# Side-chain replacements in a nanobody against an Hpt domain-containing protein

The target is an Hpt domain-containing protein from Flammeovirga.

Target sequence: MDTLFFKTYSSIPLLKQNVWLKFKTFAREDQLKLLIETFGNDVHDLVDATRQGIAQNSKMKVKRSLHTLKGMAATVGASRLQFIAQKAESLDPQLIRKNHLIEEIEKCGNASVKEMNNS

Starting nanobody, numbered sequentially along the chain: QVQLQESGGGLVQPGGSLRLSCAASGSDDVMVLAGWYRQAPGKQREPVAISPLGFSPIYAEPVKGRFTISRDNAQNKVYLQMNSLKPEDTAVYYCWLELENSDEDSWGQGTQVTVSS

The two are predicted to dock like this:
């Protein structure tokens, strides 16, 4: 991964505000809390599934879990997570491992949840 | 260019039921958000229900327990089952969606629902 990728990645907001604002204005507090908890739990599970796929050198498992993560991130407006998940989905598992992308995905997901709770 | 077409509105007695349908055409993109808004005369457009792909639906408090949003992703359709209708539900109902690769919302033309004895 080169300097241009990380510059682009870092410039993408954690949350796409026009999407997130819809949830904030539409949902009651308990509904919003459930949405955030569901998202956080699913990110955790998908990161774990991706780690397992990398350890098994299984392109299919890695692609499946990252594709799901990308779609889930898009749904809730987690645009930075969506971006890195899409990039990682396009890579061979050994390149994902070599570039430490699963660790970065995990950090981005945690940061997205924190931003949802503080917004 | 996505196009939305609502149907299923009409006149119904209090306590009755209606099922609204919304057909999306003109795009193969995934509907990541789909929902229904309504606007009564002289009032602001307000949310009714939203179906985030892969998450539980979210309902506005006045319709919780009476309305059910659902989708058929294979046919690009969104539905709103409205039970136990009340005069307060009288409004123009708008289908709304956001596609995975779009920066903007898409809205339908609206369908009139009138609940009157």
């Amino acid at each position: 991964m080169d300097t241009l990728f990380f510059k682009t990645y870092s410039s993408i907001p954690l949350l796409k505000q026009n999407v997130w604002l819809k949830f904030k204005t539409f949902a009651r507090e308990d509904q919003l809390k459930l949405l955030i908890e569901t998202f956080g739990n699913d990110v955790h599970d998908l990161v774990d599934a991706t780690r397992q796929g990398i350890a098994q050198n299984s392109k299919m498992k890695v692609k499946r879990s990252l594709h799901t993560l990308k779609g889930m991130a898009a749904t809730v407006g987690a645009s930075r997570l969506q971006f890195i998940a899409q990039k990682a989905e396009s890579l061979d598992p050994q390149l994902i491992r070599k570039n430490h992308l699963i660790e970065e995905i995990e950090k981005c997901g945690n940061a997205s949840v924190k931003e949802m709770n503080n917004s | 260019q996505v196009q939305l077409q609502e149907s299923g509105g009409g006149l119904v007695q209090p306590g009755g039921s209606l099922r609204l349908s919304c057909a999306a055409s003109g795009s193969d993109d995934v509907m990541v958000l789909a929902g229904w808004y309504r606007q009564a005369p002289g009032k602001q457009r307000e949310p009714v229900a939203i179906s985030p792909l892969g998450f539980s639906p979210i309902y506005a408090e006045p319709v919780k327990g009476r309305f059910t949003i659902s989708r058929d992703n294979a046919q690009n359709k969104v539905y709103l089952q409205m039970n136990s209708l009340k005069p307060e539900d009288t409004a123009v109902y708008y289908c709304w969606l956001e596609l995975e690769n779009s920066d903007e919302d898409s809205w339908g033309q609206g369908t009139q629902v009138t609940v009157s004895s």

Every structure and outcome here comes from computation, not from measurement.

1. Sort W96D, in the binder's CDR3, by predicted binding: stronger, weaker or unchanged? Prediction: Much weaker. W96 lies against target K22, and with aspartate the binder has no reliable placement. Although aspartate could pair with lysine, the broad ring seems to matter more. W96 stays.

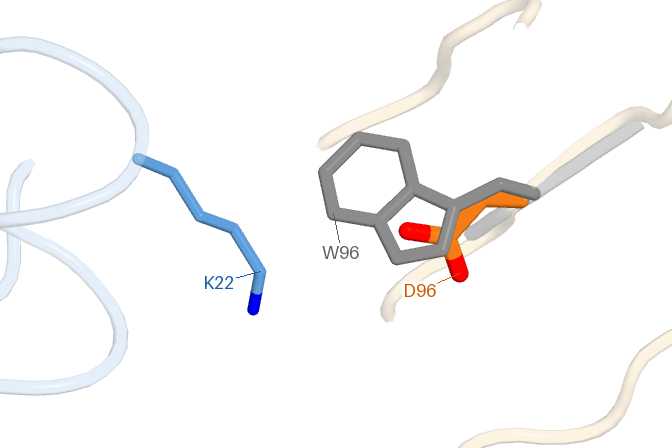
W96D laid onto the earlier design's pose, with the old side chain gray, the new one orange and target K22 blue. These views use one predicted model apiece and draw its polar contacts as dashes; the text goes by what most predictions agree on, which may be fewer bonds.

2. Relative to the working design, would Y59F in CDR2 be expected to raise or lower binding? Prediction: Neither, most likely. The backbone of Y59 hydrogen-bonds to target Q31, whereas F59 only grazes target R28 and Q31. Both that bond and the hydroxyl appear dispensable, but the replacement is not kept.

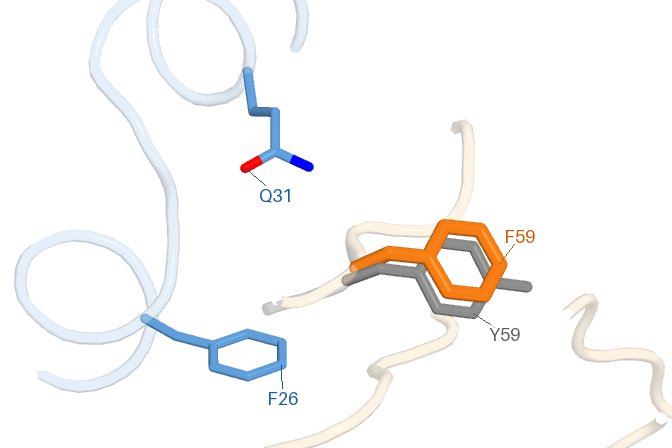
Y59F beside target F26 and Q31.

3. Does E98I in CDR3 strengthen the binder's modelled hold on the target? Prediction: No, it stays roughly where it was. A salt bridge to target K22 gives way to nonpolar contact with target V19, while binder I58 and Y59 lose touch with target Q31. Gains and losses may cancel, and E98 stays.

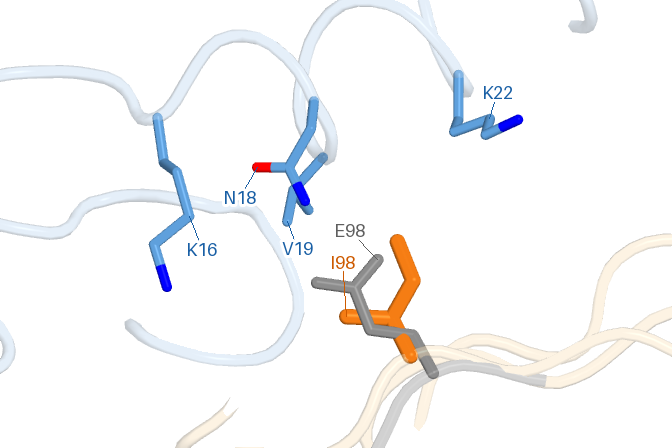
E98I with target K16, N18, V19 and K22.

4. Would the binder be expected to bind better or worse after G54Y in CDR2? Prediction: Better. Glycine makes no lasting contact, but tyrosine rests against G71 and M72 in a target helix. Lacking a side chain, G71 plausibly leaves room for a flat ring. Elsewhere, binder V32 meets target A74, and binder E100 and S102 gain backbone hydrogen bonds to target Q82 and K16, though contacts with target Q31 go. Y54 joins the working design.

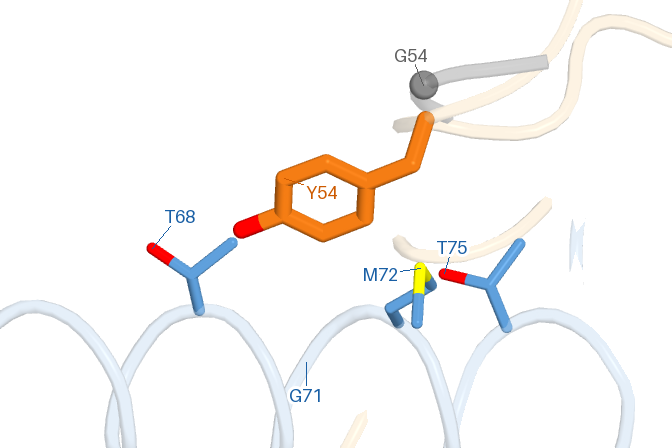
G54Y with target T68, G71, M72 and T75.

5. Up, down or flat: how does F55L in CDR2 affect predicted binding? Prediction: Sharply down. F55 nestles among target L35, T38, F39, M72, T75 and V76, while the leucine candidate finds no dependable binding position. Leucine is also hydrophobic, but probably too small to fill this largely nonpolar pocket. F55 stays.

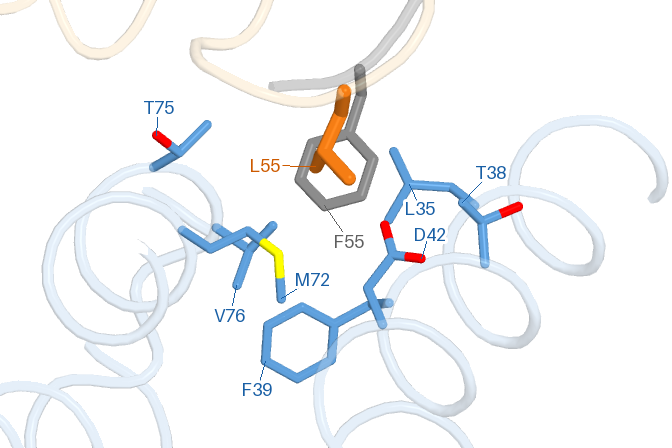
F55L among target L35, T38, F39, M72, T75 and V76.

6. Is the L33F candidate, altered in CDR1, a stronger, weaker or unchanged binder in the model? Prediction: Much weaker. L33 sits against target F23, and with phenylalanine no convincing complex emerges. Aromatic rings can stack, but this site may lack room for another. The replacement is dropped.

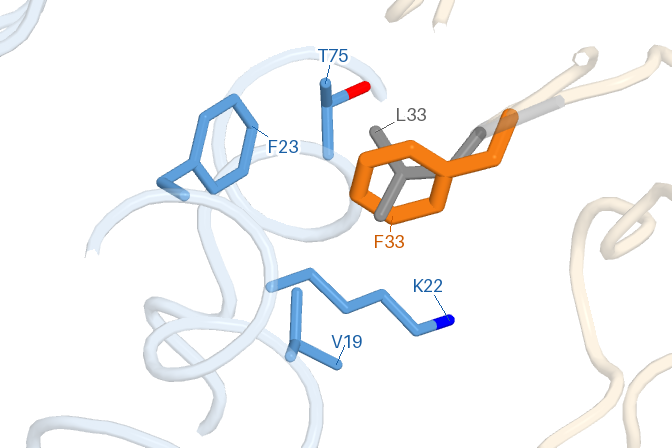
L33F with target V19, K22, F23 and T75.

7. Would I58L in CDR2 be expected to raise or lower binding? Prediction: Neither. I58 touches target F23, F26 and A27, while leucine keeps only F26. An equally large hydrophobic side chain apparently suffices, but offers no gain, so I58 stays.

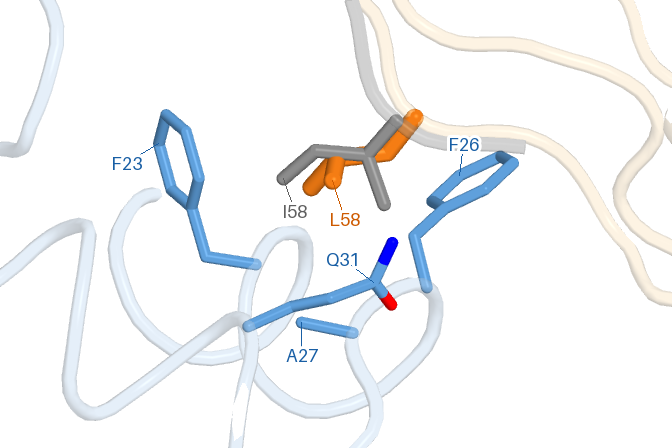
I58L with target F23, F26, A27 and Q31.

8. Does N101P in CDR3 strengthen computed binding? Prediction: No, it weakens it. N101 only brushes target Q82, and proline makes no stable contact. However, binder E100 and S102 lose their backbone hydrogen bonds to target Q82 and K16, even as binder E98 gains a salt bridge to target K22. Proline's constrained backbone probably reshapes the loop, and N101 stays.

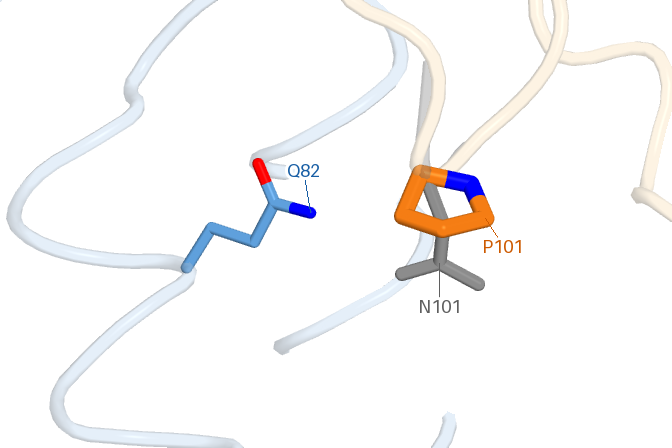
N101P near target Q82.

9. Is modelled binding better or worse after L53Y in CDR2? Prediction: Worse, apparently. Leucine and tyrosine both merely skim target T75, so the contacts do not explain the decline. L53 stays.

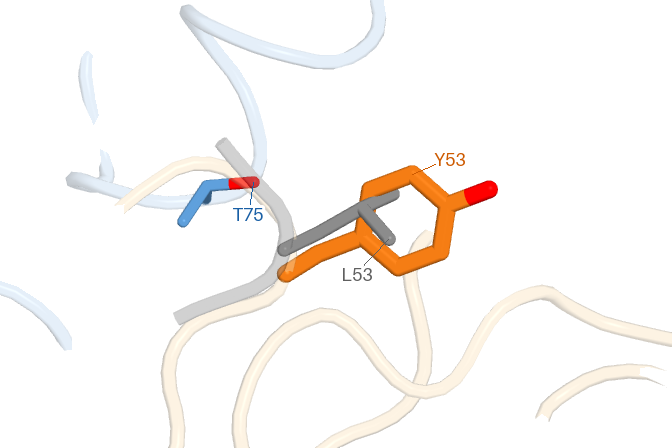
L53Y beside target T75.

10. Up, down or flat: where does E98R in CDR3 send predicted binding? Prediction: Up. In the working design, E98 forms a salt bridge with target K16 and leans on target V19. Arginine keeps the V19 contact but puts positive charge near K16, and binder S102 loses its bond to that lysine. These contacts do not account for the gain. R98 is carried forward with Y54.

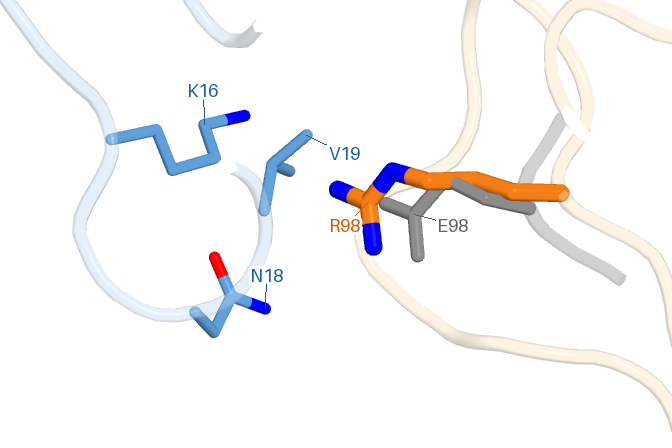
E98R with target K16, N18 and V19.

11. Sort I58T in CDR2 by expected binding: stronger, weaker or unchanged? Prediction: Much weaker. I58 now lies against target F26 and A27, and the threonine candidate cannot be placed with confidence. Since leucine is tolerated, threonine is probably too small or too polar for this patch. I58 stays.

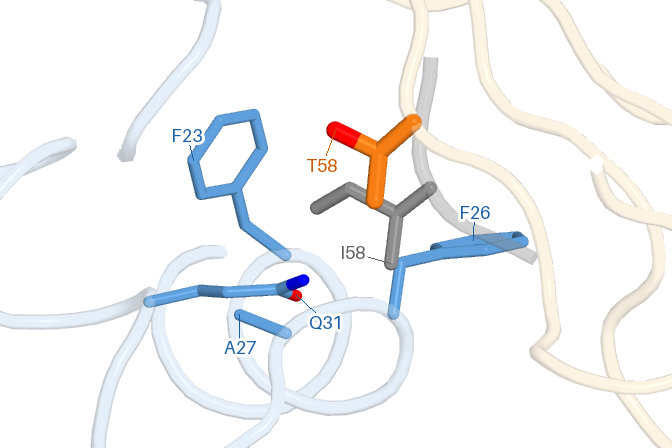
I58T with target F23, F26, A27 and Q31.

12. Relative to the working design, would F55W in CDR2 be expected to raise or lower binding? Prediction: Lower it, most likely. Tryptophan reaches the same pocket residues and adds a hydrogen bond to target D42, but binder E100 loses its bond to the backbone of target G71. Taken with F55L, this suggests a pocket sized for phenylalanine, which stays.

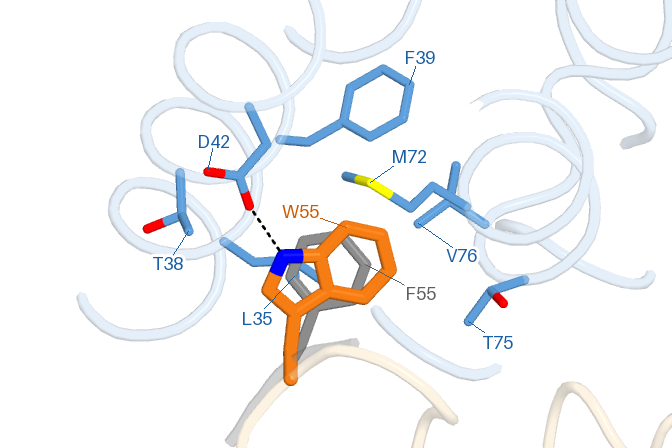
F55W among target L35, T38, F39, D42, M72, T75 and V76.

13. Does L33E in CDR1 strengthen the binder's predicted hold? Prediction: Yes. Glutamate preserves leucine's contact with target F23 and adds a salt bridge to target K22, so it seems to suit both a nonpolar and a charged neighbor. Binder L53 gains a backbone hydrogen bond to target T75, and binder A60 and K64 settle against target F26 and R28. Binder R98 is no longer near target K16, while binder E100 loses its bonds to target G71 and Q82. E33 joins the working design.

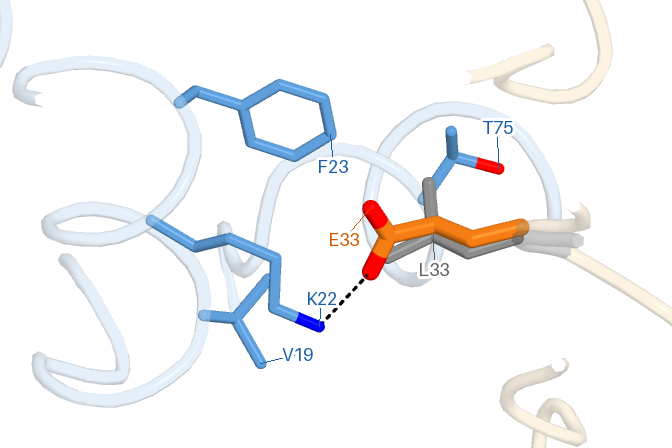
L33E with target V19, K22, F23 and T75.

14. Would the binder be expected to bind better or worse after D103N in CDR3? Prediction: Neither, it should be similar. The salt bridge to target K16 becomes a hydrogen bond, suggesting that the charge is not essential. D103 stays.

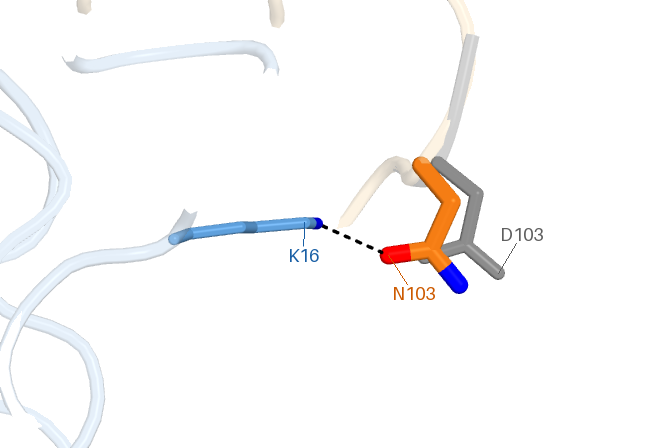
D103N beside target K16.

15. Up, down or flat: how does D103E affect computed binding? Prediction: Flat. The longer side chain loses the salt bridge to target K16 and finds no regular partner. Binder Y59 gains a backbone hydrogen bond to target Q31, while binder L53 loses its own to target T75. Position 103 again looks tolerant, and D103 stays.

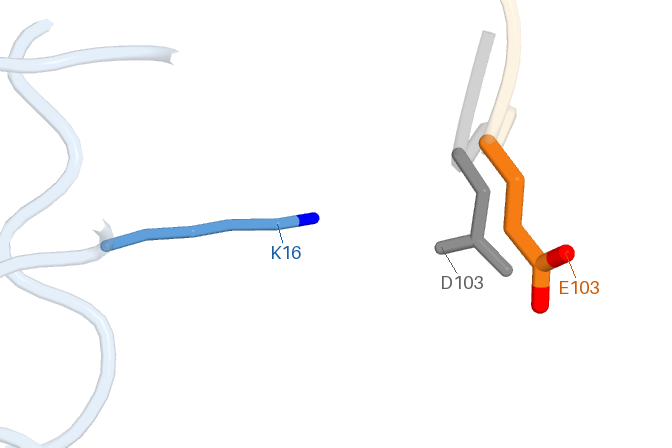
D103E beside target K16.

16. Does R98N in CDR3 give a stronger, weaker or unchanged binder in the model? Prediction: Weaker. Though close to the like charge of target K22, R98 now lies along target V19 and hydrogen-bonds to the backbone of target A74 and T75. Asparagine sustains none of this, and binder W96 and E100 lose contact with target K22 and A74. It probably lacks both arginine's reach and isoleucine's nonpolar surface. R98 stays.

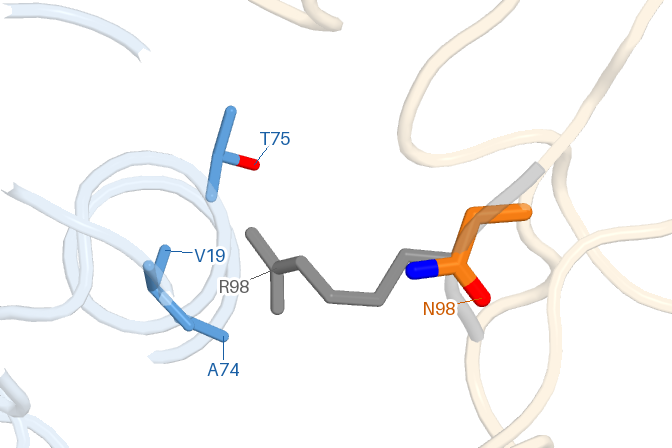
R98N with target V19, A74 and T75.

17. Would S56Y in CDR2 be expected to raise or lower binding? Prediction: Neither, most likely. Serine scarcely reaches target L34, while tyrosine rests against it. The added contact may be too peripheral to matter, and S56 stays.

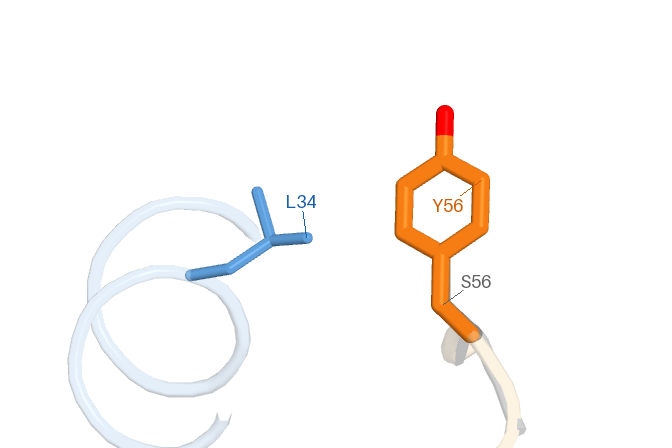
S56Y beside target L34.

18. Does L53F in CDR2 strengthen modelled binding? Prediction: No, it gets weaker. The backbone hydrogen bond from L53 to target T75 fades to a glancing contact, although binder I50 now meets target K22. With tyrosine also unfavorable, an aromatic ring may fit this part of the loop poorly. L53 stays.

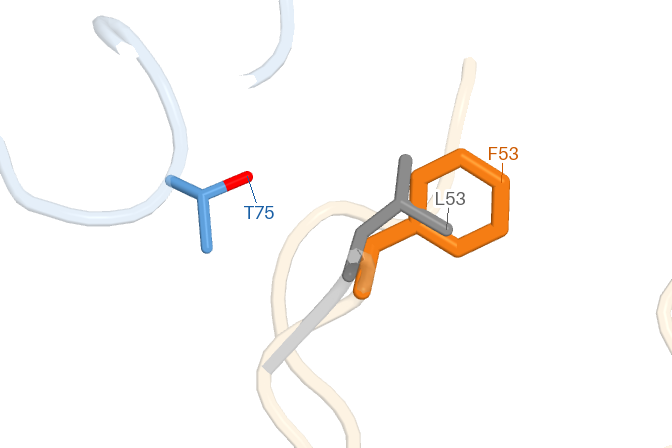
L53F beside target T75.

The best design overall carries L33E, G54Y and E98R. It is predicted to bind far better than the starting nanobody, with a confidently modelled interface.

Final sequence: QVQLQESGGGLVQPGGSLRLSCAASGSDDVMVEAGWYRQAPGKQREPVAISPLYFSPIYAEPVKGRFTISRDNAQNKVYLQMNSLKPEDTAVYYCWLRLENSDEDSWGQGTQVTVSS

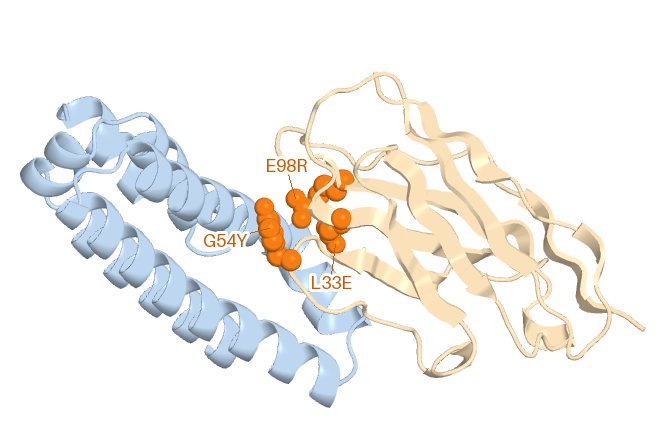
The final complex, with the target pale blue, the binder pale orange and the side chains that differ from the start as orange spheres.

Against this target, the predictions favor a closely fitted hydrophobic center in CDR2. That means phenylalanine at binder position 55 for the pocket around target F39, M72 and V76, tyrosine at 54 over target G71 and M72, and isoleucine or leucine at 58 against target F26. Around that center they favor binder W96 against target K22, glutamate at 33 reaching target K22 and F23, and arginine at 98 spanning target V19 and the backbone of A74 and T75.

The predictions disfavor shrinking or enlarging binder F55, aromatic rings at 33 or 53, short polar side chains at 58, 96 or 98, and proline at 101. Binder positions 56, 59 and 103 accept the replacements tried, without predicted benefit.